Nanobody substitutions against a VRR-NUC domain-containing protein

The target is a VRR-NUC domain-containing protein from Enterobacterales: MRGGKVKKIRHEPELEEQAALIKWADKTVIDGIKIGEYLIHIPNEGRRGPKAARDAKRLGLRAGVSDLFLALPRGGYAGLWLEMKAIDGKPTAEQVSWLNKMIGSGYAAILCYGFVQAKERIMAYVNQD

The starting nanobody, numbered sequentially like the target, is: QVQLVESGGGLVQAGGSLRLSCAASGRLEGAEFEGWFRQAPGKEREFVAVVFRKGGSTDYAHSVKGRFTISRDNAKNTVYLQMNSLKPEDTAVYYCAVFGDDRGFGLKVYWGQGTQVTVSS

Modelled complex:
């Protein structure tokens, strides 16, 4: 393991918080449902060259889409959209706009500041009537 | 229940200013952030500005950045939108929105009735 290059990746708090959530979800069963099997990462990040960026947009890549979607209907909602932020992060205007659109479209939607909050929110969502 | 009442709209010439107010009545327990949206005839309602209760940070739609300022008066439970350098394309019904906790697992949005802003050229 090379300390300098790998250390850049581990200094990205949002990435680490999301990774912790995925690890938790993959180990968690509620009412016979393994949460990780329904918790979907929407990969809007990554470097792209000009052609790849254009192709991604042609195929439906959209600004502001939340990091995660939980594909489980509960309580009259079609699923839960989760925007993950580091403890000191804030959502962008585009992310707020997306969350609002999803709320108006029959989904639950949430901002989550860190793994612990995200876990608690998912558990509350899954356990609702 | 919670009611949001916008005021301060009206007719103004391009380049002019208006200040919108959104007064909340009732309890807004769990409110996380408040904002303004707008809807022009024949268009979808679009985001304008947001202010976060934690830390008081703000963000804006690109089209209004530098011209509009959102602020909150906690004592009056009121959110303001100061709109400067208004343009005809700012003409819309402006809606106040409060985003709050919904039973610990999601956001719920509360809307005001809207206030008309008309900017003449």
């Amino acid at each position: 393991m090379r300390g300098g290059k790998v250390k850049k990746i581990r200094h990205e708090p949002e990435l680490e918080e999301q990774a912790a959530l995925i690890k938790w979800a993959d180990k968690t069963v509620i009412d016979g449902i393994k949460i990780g099997e329904y918790l979907i990462h929407i990969p809007n990040e990554g470097r792209r060259g000009p052609k790849a960026a254009r192709d991604a947009k042609r195929l439906g890549l959209r600004a502001g889409v939340s990091d995660l979607f939980l594909a489980l209907p509960r309580g009259g909602y079609a699923g839960l959209w989760l925007e993950m932020k580091a403890i000191d992060g804030k959502p962008t205007a585009e992310q707020v706009s997306w969350l609002n659109k999803m709320i108006g479209s029959g989904y639950a939607a949430i901002l989550c500041y860190g793994f612990v909050q995200a876990k608690e929110r998912i558990m509350a969502y899954v356990n609702q009537d | 229940q919670v009611q949001l009442v916008e005021s301060g709209g009206g007719l103004v010439q391009a380049g002019g200013s208006l200040r919108l107010s959104c007064a909340a009545s009732g309890r807004l327990e769990g409110a996380e952030f408040e904002g303004w949206f707008r809807q022009a005839p024949g268009k979808e309602r679009e985001f304008v500005a947001v202010v976060f209760r934690k830390g008081g940070s703000t963000d804006y739609a690109h089209s209004v950045k530098g011209r509009f300022t959102i602020s909150r008066d906690n004592a009056k439970n009121t959110v303001y939108l100061q709109m400067n350098s208004l343009k005809p394309e700012d003409t819309a019904v402006y809606y106040c929105a409060v985003f709050g906790d919904d039973r610990g697992f999601g956001l719920k949005v509360y809307w005001g009735q809207g206030t008309q802003v008309t900017v003449s050229s």

All structures and effects here are computed predictions, and none has been confirmed by experiment.

The first trial changes the binder's Glu32 to Ala and Phe33 to Asp in CDR1. Glu32 forms a salt bridge with target Arg121, and Phe33 rests on target Val96 and Leu111. The pair probably lowers affinity sharply. No reliable complex emerges, perhaps because a carboxylate suits that hydrophobic patch poorly, though either substitution could be responsible.

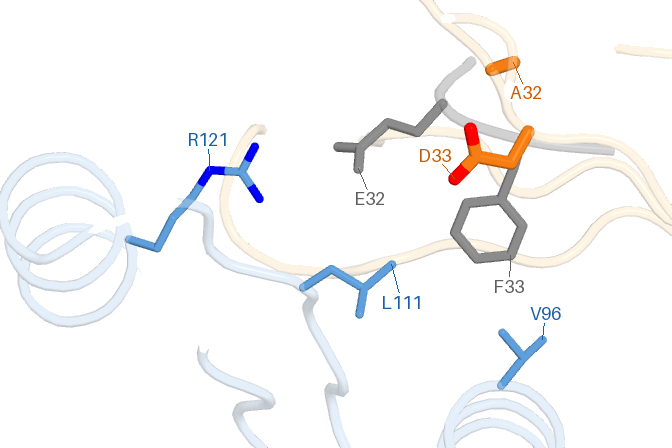
Glu32 to Ala and Phe33 to Asp near target Val96, Leu111 and Arg121, with old side chains gray, new ones orange and target residues blue. Here and below, any dashes link polar atoms that lie close in one sampled model; the description keeps to bonds found in a majority of the models.

Next come Ser57 to Asp in CDR2 and Leu107 to Arg in CDR3. Ser57 touches target Lys90, while Leu107 lies against target Ala109 and Ile110 and pairs its backbone with Ala109. Against the baseline, still the starting design, this variant is probably a far weaker binder. Its placement is uncertain, and arginine against a nonpolar strand is a plausible cause.

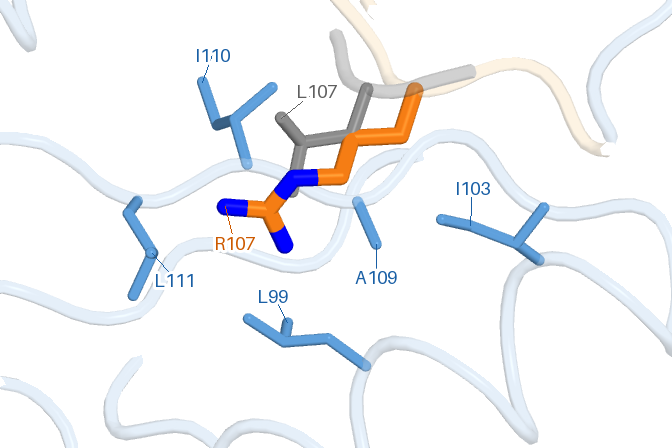
Leu107 to Arg near target Ile103, Ala109 and Ile110.

The third trial makes Phe105 to Leu and Val109 to Gln in CDR3. Phe105 spans target Tyr77, Ala108, Ala124, Tyr125 and Gln128, and Val109 meets target Ile103. The predicted consequence for complex formation is a loss. Gln109 still reaches Ile103, but Leu105 keeps only Ala124, and the loop loses hydrogen bonds to target Tyr77 and Arg121, suggesting a looser fit.

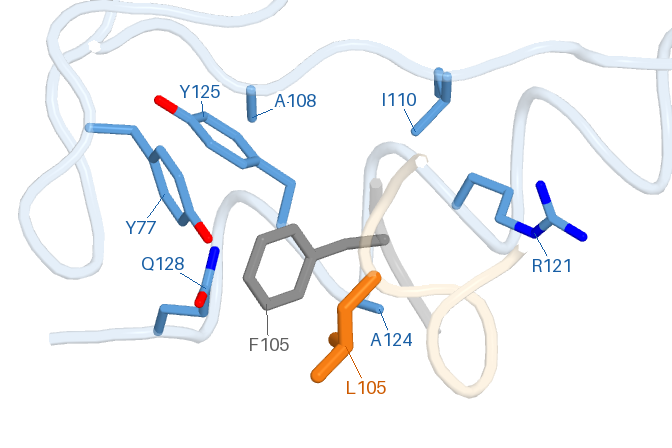
Phe105 to Leu near target Tyr77, Ala124 and Tyr125.

Phe99 to Arg and Leu107 to Phe follow, both in CDR3. Phe99 covers target Asn100 and Ile103, and Leu107 lines the target strand at Ala109. The pair is expected to make the nanobody bind much worse. The model cannot place it dependably; a charge in place of the ring is one possible reason.

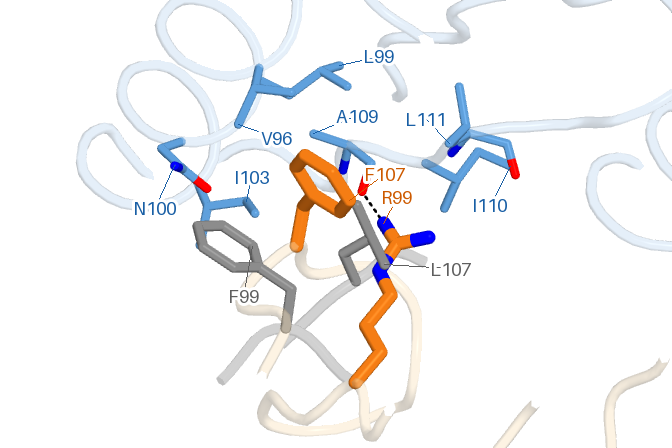
Phe99 to Arg and Leu107 to Phe near target Asn100, Ile103 and Ala109.

The fifth trial combines Phe105 to Ile with Gly106 to Val. Phe105 has its broad contact around target Ala124, whereas Gly106 only grazes target Ala109 and Ile110. The modelled interaction benefits, and this becomes the baseline. Ile105 holds Ala124 and Tyr125, and Val106 settles against Ala108 and Ile110, plausibly covering nonpolar surface that glycine left open. Binder Glu32 also gains a hydrogen bond to target Tyr113, while Asp102 loses its bond to target Tyr77.

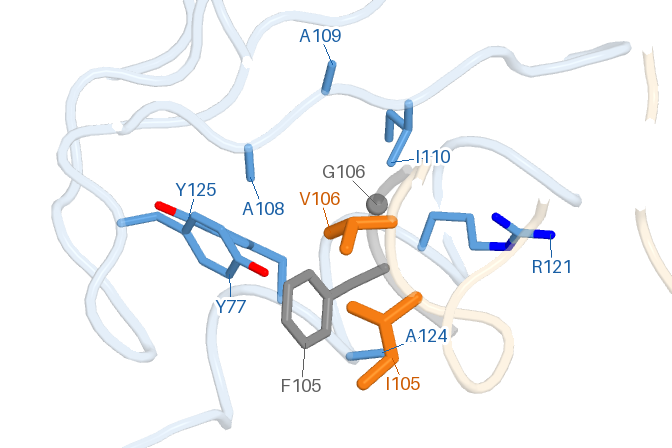
Phe105 to Ile and Gly106 to Val near target Ala108, Ile110, Ala124 and Tyr125.

Phe99 to Ala and Val109 to Ala come next. Here Phe99 contacts target Val96 and Asn100, and Val109 contacts target Ile103. Predicted affinity declines steeply from the baseline. There is no trustworthy pose, probably because the short side chains leave this target helix poorly covered.

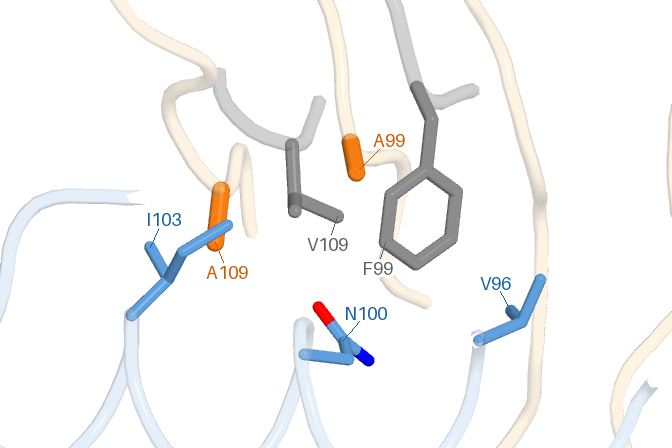
Phe99 to Ala and Val109 to Ala near target Val96, Asn100 and Ile103.

The seventh trial changes Phe33 to Leu and, in CDR2, Asp59 to Phe. Phe33 bridges target Val96 and Leu111, and Asp59 hydrogen-bonds to the backbone of target Ala93. Per the model, the pair probably weakens binding greatly. Leu33 misses Leu111, and Phe59 merely brushes Pro91 and Ala93, with no way to make the side-chain hydrogen bond. Either loss could matter.

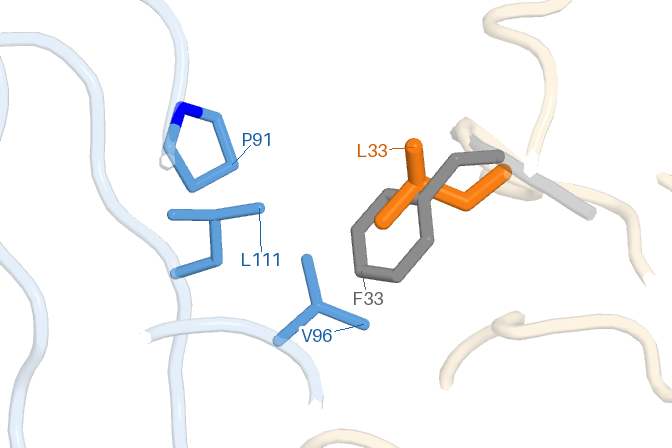
Phe33 to Leu near target Pro91, Val96 and Leu111.

Phe52 to Asp, in CDR2, is then paired with Phe99 to Asn. Phe52 leans on target Lys90 and Pro91, and Phe99 on target Val96 and Asn100. This variant is probably a much weaker binder than the baseline. No convincing complex forms, which may reflect replacing both rings with small polar groups.

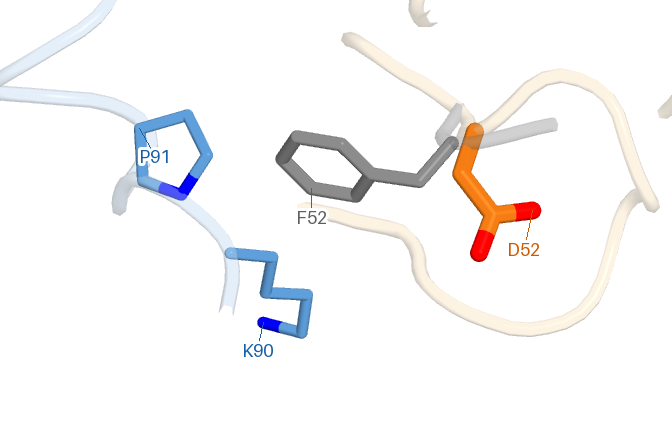
Phe52 to Asp near target Lys90 and Pro91, with the variant laid onto the earlier design's pose.

The ninth trial is Glu32 to Gln alone. Glu32 now hydrogen-bonds to target Tyr113. The computed result is a gain in binding, and Gln32 joins the baseline. It has only a glancing contact with target Leu111, while binder Phe52 trades target Lys90 for Val96 and Val106 reaches target Tyr77. The contacts do not clearly explain the gain; a neutral amide may be easier to accommodate here.

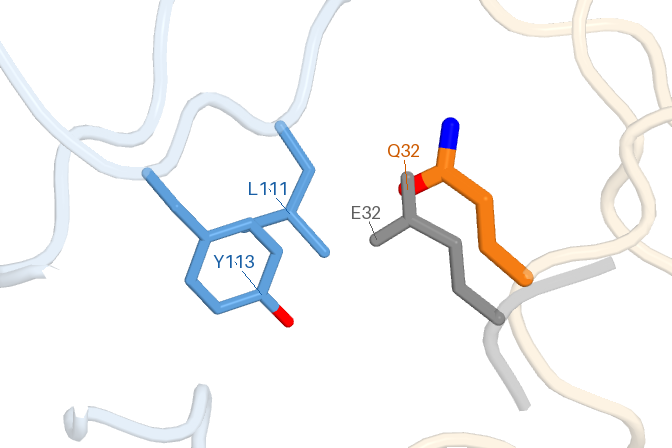
Glu32 to Gln near target Leu111 and Tyr113.

Phe99 to Asn is next tried by itself, replacing the ring that lies against target Asn100. It makes the nanobody bind far worse in the prediction. Asn99 hydrogen-bonds to Asn100, but framework residues Phe47 and Trp111 lose target Val96 and Asn100, respectively. The ring seems to support neighboring packing that a hydrogen bond cannot replace.

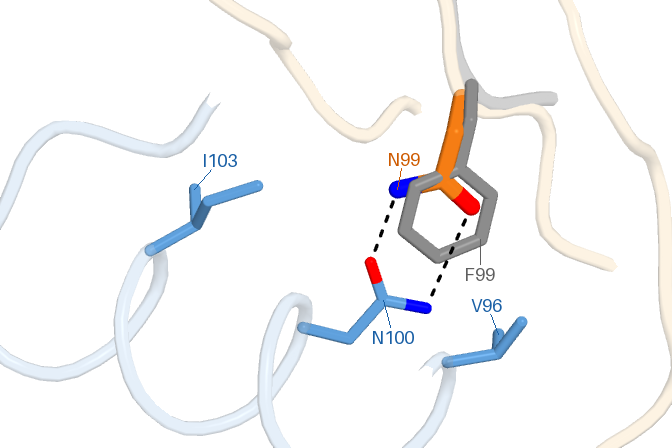
Phe99 to Asn near target Val96, Asn100 and Ile103.

The eleventh trial makes Phe99 to Tyr and Ile105 to Phe. Phe99 meets target Asn100; Ile105 contacts target Ala124, Tyr125 and Gln128, with a backbone hydrogen bond to Arg121. The predicted interaction suffers badly. Tyr99 hydrogen-bonds to Asn100. Phe105 keeps the packing but swaps the Arg121 bond for simple contact, and binder Val106 loses target Tyr77. The added hydroxyl may be unwelcome, or Phe105 may crowd Val106.

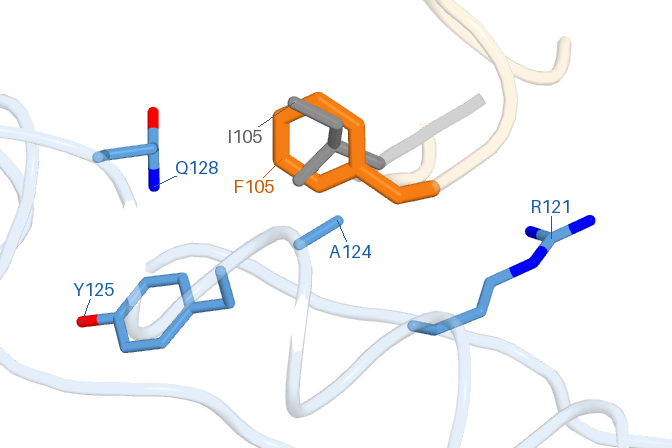
Ile105 to Phe near target Arg121, Ala124, Tyr125 and Gln128.

Lys54 to Arg in CDR2 comes with Gly100 to Ala in CDR3. Neither original residue touches the target consistently. Modelled affinity improves on the baseline, and both substitutions are carried forward. Arg54 hydrogen-bonds to the backbone of target Ile87 and lies against Tyr113, as its long, flat-ended side chain is suited to do. Ala100 makes no lasting contact but might stiffen the loop, so the credit cannot be divided.

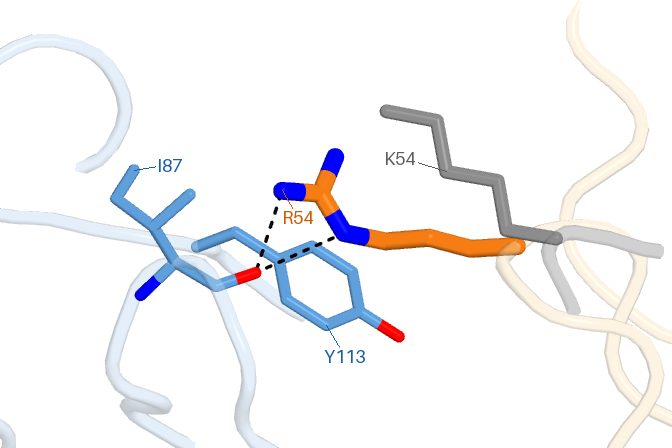
Lys54 to Arg near target Ile87 and Tyr113.

The thirteenth trial is Phe33 to Pro, at the ring covering target Val96 and Leu111. Per the model, it probably reduces affinity severely. Pro33 retains only Leu111, and binder Val50 also loses Val96, although Phe99 picks it up. As with leucine, the smaller residue appears unable to span the patch, and proline may also distort CDR1.

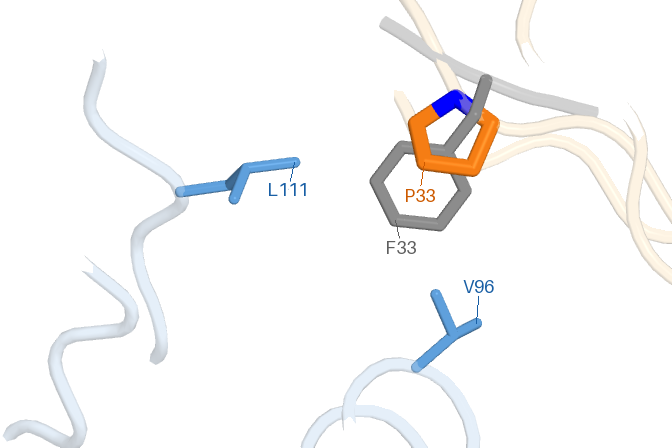
Phe33 to Pro near target Val96 and Leu111.

Gly104 to Tyr and Leu107 to Phe follow. Gly104 makes a backbone hydrogen bond to target Arg121, and Leu107 sits along target Ala109 and Ile110. The variant is probably a weaker binder than the baseline. Phe107 preserves the strand pairing and adds Ile103 and Leu111, but Tyr104 has no stable contact. Losing the Arg121 bond may outweigh the extra packing.

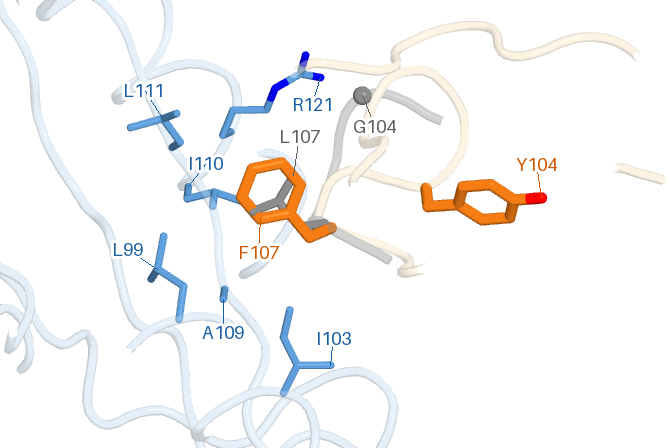
Gly104 to Tyr and Leu107 to Phe near target Ala109, Leu111 and Arg121.

The fifteenth trial changes Phe99 to Gln and Gly104 to Asp. Phe99 covers target Asn100 and Ile103, and Gly104 bonds to target Arg121. The predicted effect on binding is a large loss. Gln99 hydrogen-bonds to Asn100, binder Trp111 loses that residue, and Asp104 finds no steady partner. A new salt bridge from binder Glu44 to target Lys101 apparently cannot compensate.

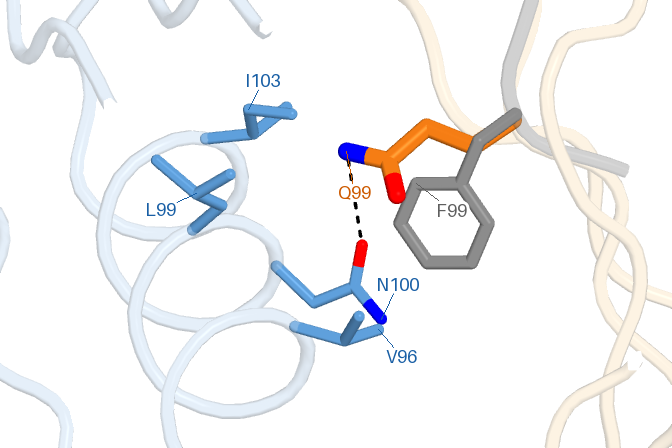
Phe99 to Gln near target Val96, Asn100 and Ile103.

The sixteenth trial is Ser57 to Tyr, where the serine touches target Lys90. The nanobody is expected to bind about as well as before, and the baseline stays. Tyr57 keeps Lys90 and adds a hydrogen bond to the backbone of target Pro91, which may simply replace one made with water.

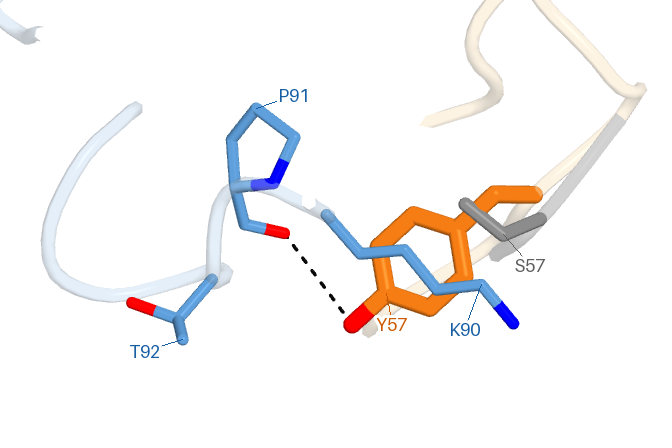
Ser57 to Tyr near target Lys90, Pro91 and Thr92.

The best design carries Glu32 to Gln, Lys54 to Arg, Gly100 to Ala, Phe105 to Ile and Gly106 to Val. It has a confidently modelled interface and is predicted to bind far better than the start: QVQLVESGGGLVQAGGSLRLSCAASGRLEGAQFEGWFRQAPGKEREFVAVVFRRGGSTDYAHSVKGRFTISRDNAKNTVYLQMNSLKPEDTAVYYCAVFADDRGIVLKVYWGQGTQVTVSS

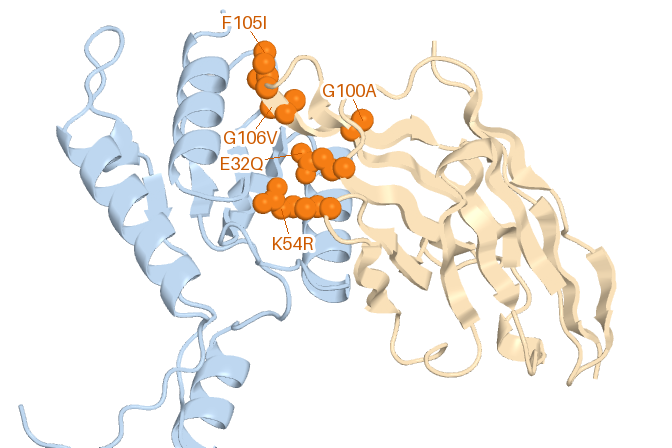
The final complex, with the target pale blue, the binder pale orange and side chains that differ from the start as orange spheres.

The predictions favor hydrophobic cover over the target helix bearing Val96, Asn100 and Ile103. Binder Phe33 and Phe99 have the clearest support, since a lone substitution at either is very costly; Phe37, Phe47, Val50, Phe52, Val109 and Trp111 complete that surface. In CDR3, they favor Ile105 and Val106 together against target Ala124, Tyr125, Ala108 and Ile110, with Leu107 pairing along the strand at Ala109.

The favored polar contacts run from binder Asp101 and the Gly104 backbone to target Arg121, from Asp59 to the target's Ala93 backbone, and from Arg54 to its Ile87 backbone. Neutral Gln is preferred to Glu at binder position 32, and position 57 accepts Ser or Tyr. The predictions argue against shrinking Phe33, trading Phe99 for a hydrogen-bonding residue and, on the weaker evidence of paired substitutions, adding a side chain at Gly104 or a charge at Phe52 or Leu107.